Our target is a bacterial transcriptional regulator of the ArsR family, a group of DNA-binding proteins. The site is a mostly helical surface, with a hydrophobic center and charged residues around its rim.

Here is the target's sequence: MPDDSGHPALEEMEIGAIFAALADPIRRKVVLALAARPDTIRHCSSFDLPVTKATRTHHFRVLRESGLIRQVDLGNSRTNALRLAELQQRFPGLVDLLMAEAAAASGLVEAEPVS

We start from this 94-residue minibinder: SEILDYMLRDIIKTTLRMAAKVARLAASGDPDGDEELLRALDSLRFLARFLTRFLRMNIDPDDDTPLTRLARRVIRFARRLVRRVSREFRRKHN

Predicted structure:
């Protein structure tokens, strides 16, 4: 049971925590998937992550506490979305950078149609 | 701007911390650490690319300050380290 939801206020966000969160490939996959469709809200299970449920829960907590995502607890599931407006306000250019990374990652993964 | 410098310093710091982790794991030679080393290599590769993109998107290409010079040095160092350690890892497993 979370004691305070675990979402930092805008002024509590620290860029170092965000970069540390993004360095991990599991967390990066989640963030870049959200950045590819930045207005999307997705359940934790929708990301097809090759980890245990406990490890998945840990990764989403790190993402939430970094300020990258907003989680909403629906009782039997949680939804996730990028905190776009707040990230844009606190760290100008960060969202654009994440979207550029998502586009590059998508092209690398699916680049075989154009050699 | 002050916020861009703050962000740049932190990307540099994070990249250097990951580089140190890669170097430590590679030097240990512990086969139990192979998966952690591969993850750290992937992370360092990403951070170098992310820092490169940050400079391209947010910093005037004519900007030649100590901070931007350091950023470029860190990118080259990280890429070189990834290349060297990856090559050594493949040799060990082939």
């Amino acid at each position: 049971m979370p004691d305070d939801s675990g979402h930092p206020a805008l002024e509590e966000m620290e860029i170092g925590a965000i970069f540390a969160a993004l360095a991990d490939p599991i967390r990066r996959k989640v963030v870049l998937a959200l950045a590819a469709r930045p207005d999307t809200i997705r359940h934790c299970s929708s990301f097809d992550l090759p980890v245990t449920k406990a490890t998945r829960t840990h990764h989403f907590r790190v993402l939430r506490e970094s300020g990258l995502i907003r989680q909403v607890d629906l009782g039997n599931s949680r939804t996730n979305a990028l905190r776009l407006a707040e990230l844009q306000q606190r760290f100008p250019g960060l969202v654009d950078l994440l979207m550029a990374e998502a586009a590059a990652a998508s092209g690398l993964v699916e680049a075989e149609p154009v050699s | 701007s002050e916020i861009l410098d703050y962000m740049l310093r932190d990307i540099i710091k994070t990249t250097l911390r990951m580089a140190a982790k890669v170097a430590r794991l590679a030097a240990s030679g512990d086969p139990d650490g192979d998966e952690e080393l591969l993850r750290a290599l992937d992370s360092l590769r990403f951070l170098a690319r992310f820092l490169t993109r940050f400079l391209r998107m947010n910093i005037d290409p004519d900007d030649d300050t100590p901070l931007t010079r350091l950023a470029r040095r860190v990118i080259r160092f990280a890429r070189r380290l990834v290349r060297r350690v990856s090559r050594e890892f493949r040799r060990k497993h082939n």

The binder's first helix lies against the target's Ile15, Gly16 and Phe19 and reaches a loop at Phe91 and Pro92. Its second helix runs from the target's Ala23 and Arg28 across to Leu97 and Glu101. Every structure here is predicted, and every binding outcome is computed from those models rather than measured. Each trial modifies the best design so far, which we'll call the working design, and is compared with it.

## Trial 1: I3L and T14N

We begin with I3L and T14N, which together give a large predicted loss. Leu3 still rests on the target's Pro92, and Asn14 on its Phe19. Elsewhere, the binder's Tyr6 loses a hydrogen bond to the backbone of target Ile15, and its Asp10 leaves Phe19. Asparagine lacks threonine's methyl group and may suit an aromatic neighbor less well, but we can't separate the two substitutions.

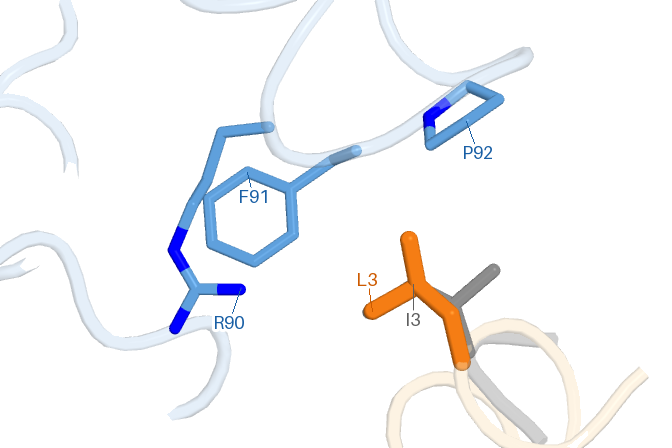
I3L is shown by target Arg90, Phe91 and Pro92, with the old side chain gray, the new one orange and target residues blue. Here and below, any dashes link polar atoms that lie close in one sampled model; some don't hold up in repeat predictions, and the text doesn't count them.

## Trial 2: S43D

Next, S43D is computed to be strongly unfavorable. The binder's Ser43 sits against target Ala23 and hydrogen-bonds to its backbone. Aspartate is larger and charged, and it lacks serine's hydroxyl donor, so it may fit poorly. This variant can't be placed reliably on the target, which leaves that explanation tentative.

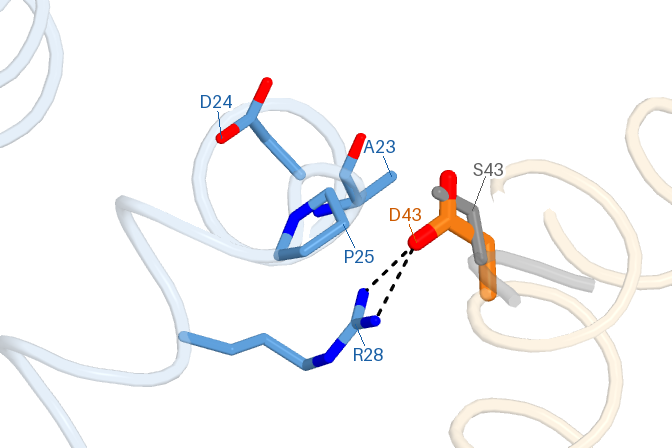
S43D is shown with target Ala23, Asp24, Pro25 and Arg28.

## Trial 3: D10M and R53I

With D10M and R53I, predicted binding is greatly reduced. The binder's Arg53 lies along target Leu97, Ala100 and Glu101, forming a salt bridge with the glutamate, whereas isoleucine keeps only Leu97. Binder Met10 retains the target's Ile15 and Phe19 but drops Gly16. Losing arginine's reach and charge is a plausible cost, though either substitution could contribute.

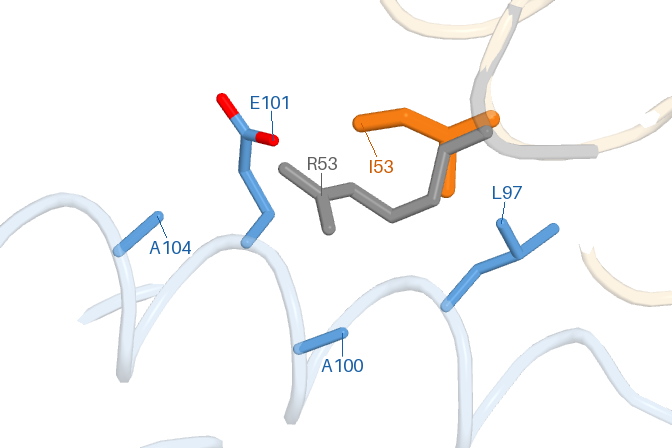
R53I appears beside target Leu97, Ala100 and Glu101.

## Trial 4: I11M and L47R

The pair I11M and L47R is predicted to destabilize the complex. Binder Met11 meets target Phe19 as isoleucine does, but Arg47 only grazes Phe19 and Ala23, where leucine sits against the alanine. The binder's Ser43 also loses its hydrogen bond. A long, charged side chain may be awkward beside this nonpolar patch.

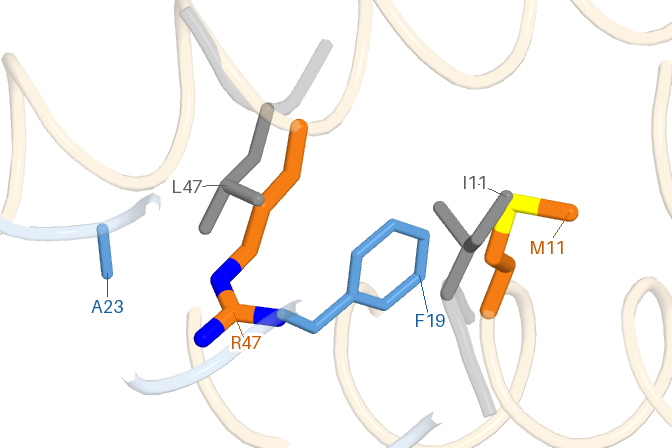
L47R and I11M are drawn with target Phe19 and Ala23.

## Trial 5: F46H

On its own, F46H brings a large predicted loss. The binder's Phe46 lies against target Leu22, Arg28 and Glu101. Histidine keeps only Arg28, adding a hydrogen bond to it, while binder Phe50 trades target Leu98 for Leu22. The new bond apparently can't repay the loss of a broader hydrophobic ring.

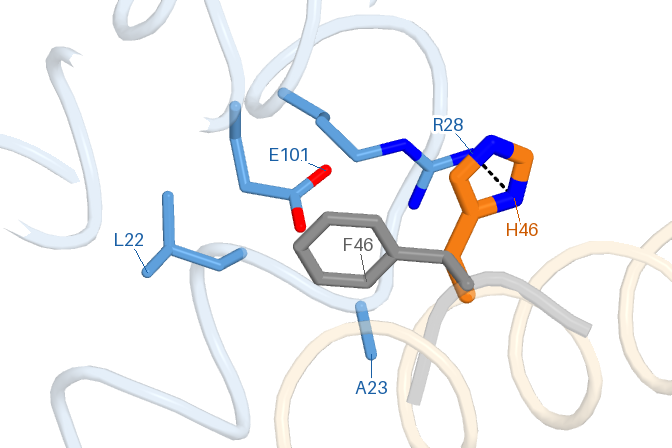
F46H is shown among target Leu22, Ala23, Arg28 and Glu101.

## Trial 6: T14D and D42E

Now take T14D with D42E, a combination computed to be highly unfavorable. Binder Glu42 preserves the salt bridge that aspartate makes with target Arg28. Asp14, however, hardly engages target Phe19, on which threonine rests, and binder Asp10 loses that ring too. I suspect the charge beside a hydrophobic surface, although the pair doesn't isolate it.

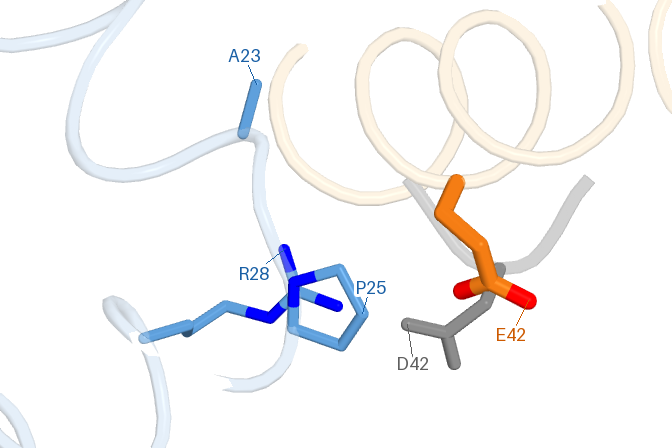
D42E appears with target Ala23, Pro25 and Arg28.

## Trial 7: N58I

The substitution N58I gives a predicted gain and is carried into the working design. The binder's Asn58 only brushes target Gly93, while isoleucine settles against both Gly93 and Leu97, probably extending the hydrophobic interface. Notice that binder Tyr6 loses its hydrogen bond here, as it does in several unfavorable trials. That bond evidently isn't essential.

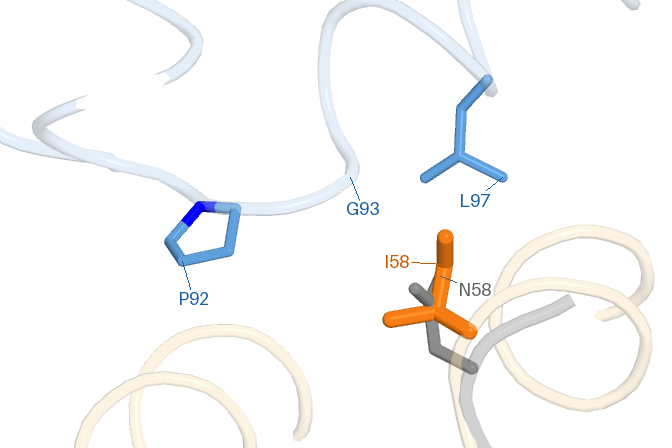
N58I is drawn beside target Pro92, Gly93 and Leu97.

## Trial 8: D10P and D42L

When we introduce D10P and D42L, predicted binding is sharply reduced. Binder Pro10 keeps target Ile15 but gives up Phe19, and Leu42 can't form the salt bridge to target Arg28. The binder's Ile3 and Met7 also lose contact with target Pro92 and Ile15, respectively. Proline may distort the first helix while the second loses a charged anchor.

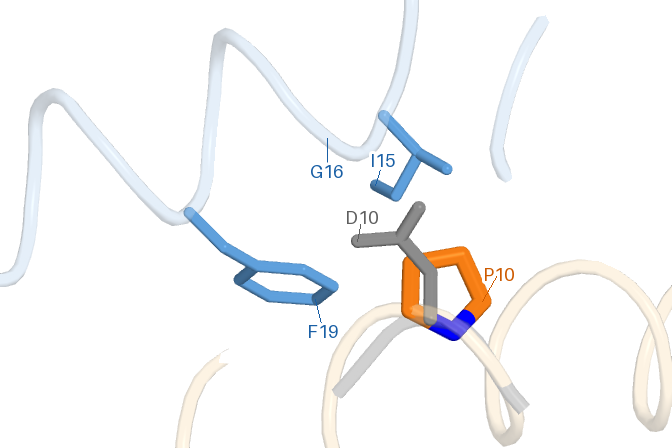
D10P is shown with target Ile15, Gly16 and Phe19.

## Trial 9: D10E and L47V

Together, D10E and L47V produce a predicted loss. Binder Glu10 meets target Ile15 and Phe19 just as aspartate does, and position 47 only skims target Ala23 with either side chain. Farther along, binder Arg53 gains a hydrogen bond to the backbone of target Ala100, while binder Met57 leaves target Asp96. These contacts don't clearly explain the result.

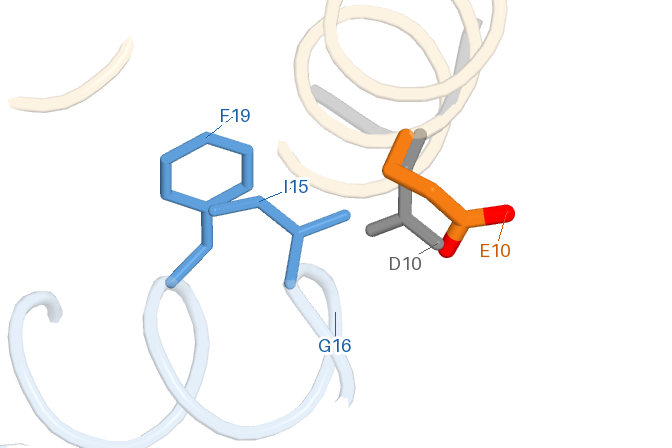
D10E appears next to target Ile15, Gly16 and Phe19.

## Trial 10: F46D and R53N

F46D with R53N is predicted to destabilize the complex severely. The binder gives up both the ring that covers target Leu22 and the arginine that pairs with target Glu101. An aspartate near that glutamate might also be repelled. The modelled arrangement is too uncertain for us to describe any new contacts.

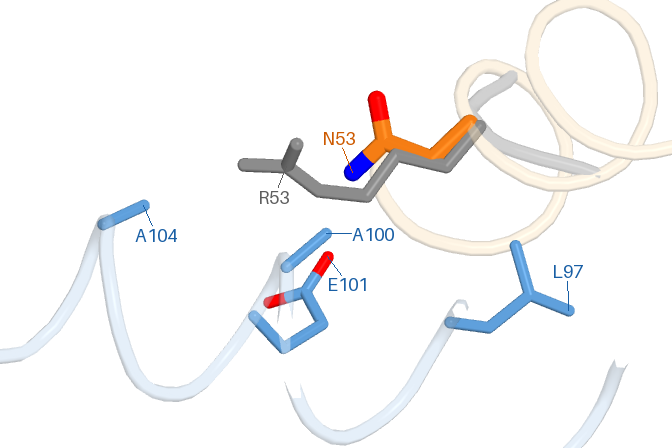
R53N is shown near target Leu97, Ala100 and Glu101, with the variant laid onto the earlier design's pose.

## Trial 11: S43D

We return to S43D, now with Ile58 in the binder, and it is computed to be unfavorable. Asp43 stays against target Ala23, hydrogen-bonds to the backbone of Asp24 and forms a salt bridge with Arg28. Binder Arg39 even picks up target Pro25. Why a loss, then? The contacts don't settle it, but serine's bond to the Ala23 backbone is gone, and stripping water from a carboxylate may cost more than the new interactions return.

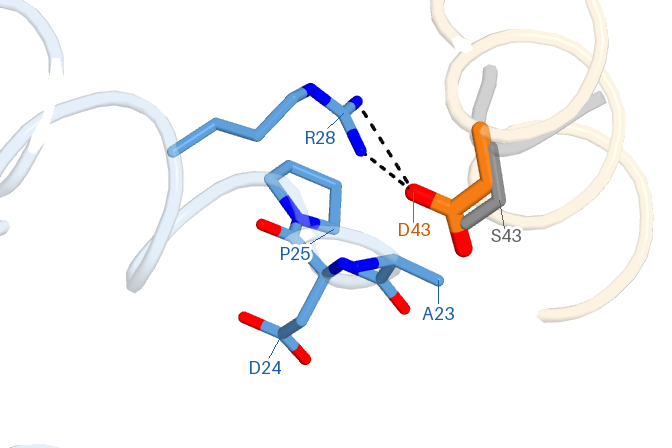
S43D is drawn among target Ala23, Asp24, Pro25 and Arg28.

## Trial 12: F46W and R53L

For F46W and R53L, the outcome is a large predicted loss. Binder Trp46 retains target Leu22 and Arg28 but not Glu101, and Leu53 scarcely reaches the target, with no salt bridge. The binder's Phe50 also loses target Leu98 and Glu101. The trouble seems to center on that glutamate, though we can't assign it to one substitution.

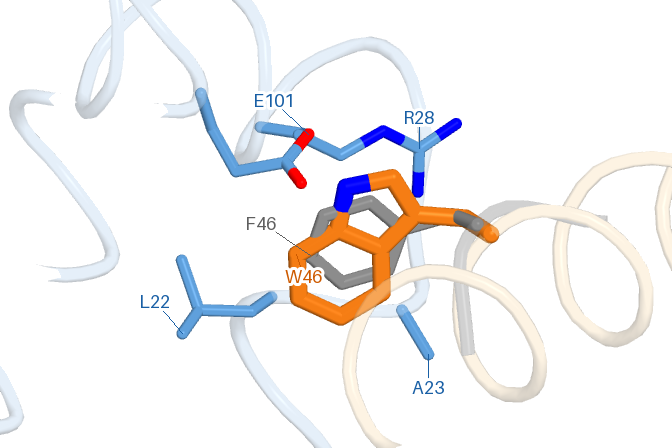
F46W appears with target Leu22, Ala23, Arg28 and Glu101.

## Trial 13: Y6H

With Y6H alone, predicted binding is reduced. The binder's Tyr6 leans on target Ile15, while histidine makes only glancing contact. Since the working design already lacks the tyrosine's hydrogen bond, the likely value of this residue is the packing of its larger ring.

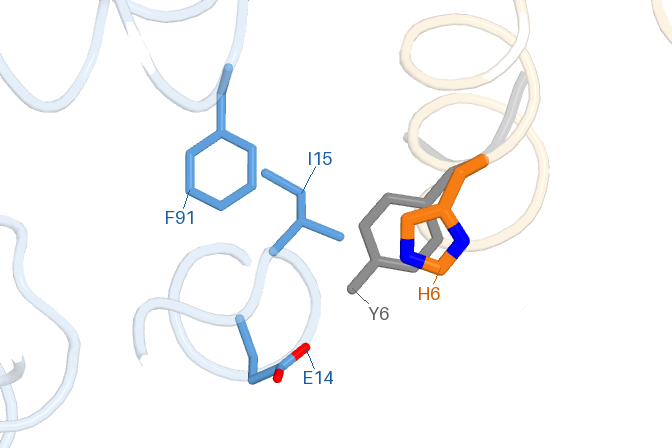
Y6H is shown beside target Glu14, Ile15 and Phe91.

## Trial 14: F50L and M57V

The combination of F50L and M57V is computed to be very unfavorable. In the working design, Phe50 spans the target's Phe19, Leu94, Leu97, Leu98 and Glu101, and leucine lets go of Leu94 and Leu98. Binder Met57 reaches target Asp96, Leu97 and Ala100, whereas valine makes no lasting contact. Both replacements are hydrophobic, which suggests that size and shape matter too.

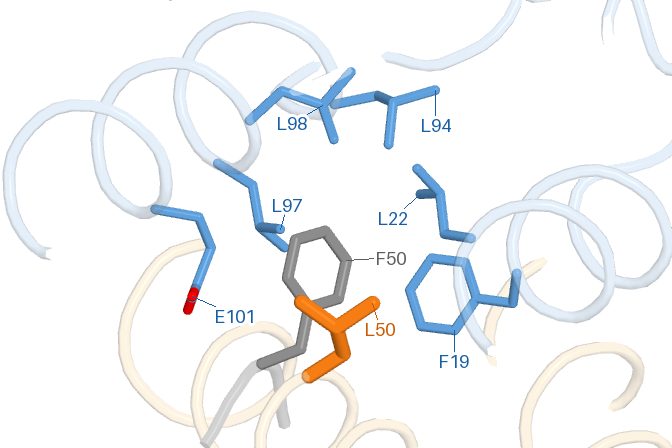
F50L is drawn with target Phe19, Leu22, Leu94, Leu97, Leu98 and Glu101.

## Trial 15: L4H and D10E

With L4H and D10E, predicted binding is improved, and both join the working design. The binder's Leu4 has only marginal contact with target Pro92, but histidine hydrogen-bonds to that residue's backbone. Binder Glu10 keeps target Ile15 and Phe19, and the binder's Leu47, Phe50 and Arg53 close onto target Ala23, Leu22 and Leu97, respectively. The new bond is an attractive explanation, but neither substitution is tested alone.

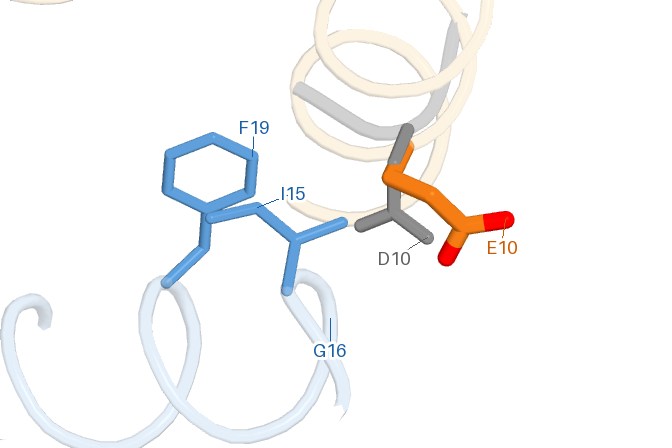
D10E is shown against target Ile15, Gly16 and Phe19.

## Trial 16: I11L and I58L

I11L and I58L leave predicted binding essentially unchanged, so the working design keeps its isoleucines. Binder Leu11 still meets target Phe19, and Leu58 still covers target Gly93 and Leu97, although binder Phe50 slips off target Leu94. Both positions appear to tolerate a similar hydrophobic side chain, at least when changed together.

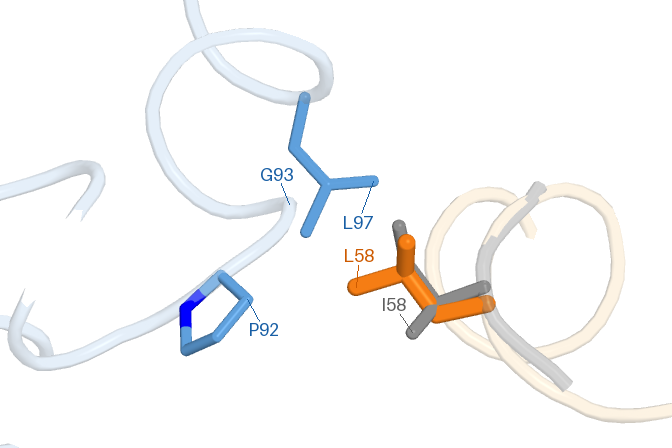
I58L appears beside target Pro92, Gly93 and Leu97.

The best design overall carries L4H, D10E and N58I, and it shows a large predicted gain over the start.

Here is its sequence: SEIHDYMLREIIKTTLRMAAKVARLAASGDPDGDEELLRALDSLRFLARFLTRFLRMIIDPDDDTPLTRLARRVIRFARRLVRRVSREFRRKHN

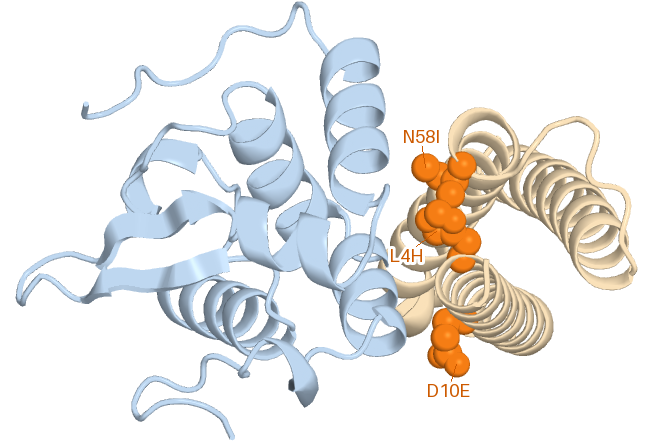
The whole final complex is shown with the target pale blue, the binder pale orange and the side chains from L4H, D10E and N58I as orange spheres.

So what does this target want from a binder? The predictions favor broad hydrophobic coverage from the second helix. That means phenylalanines at binder positions 46 and 50 over the target's Phe19, Leu22 and Leu98, a long side chain such as methionine at 57, and isoleucine or probably leucine at 58. Around that core, they favor an acid at binder position 42 for target Arg28, a small serine at 43 for the Ala23 backbone, and arginine at 53 for Glu101.

On the binder's first helix, the favored pattern is histidine at 4 toward the target's Pro92 backbone, tyrosine at 6 against its Ile15, glutamate or aspartate at 10, and an aliphatic residue at 11 with threonine at 14 against its Phe19. The predictions argue against histidine at binder positions 6 and 46, and against aspartate at 43. With less certainty, because the evidence comes from paired substitutions, they also discourage proline at 10, charges at 14 and 47, and shorter side chains at 50, 53 and 57. Above all, they favor keeping the existing packing intact when a polar contact is added.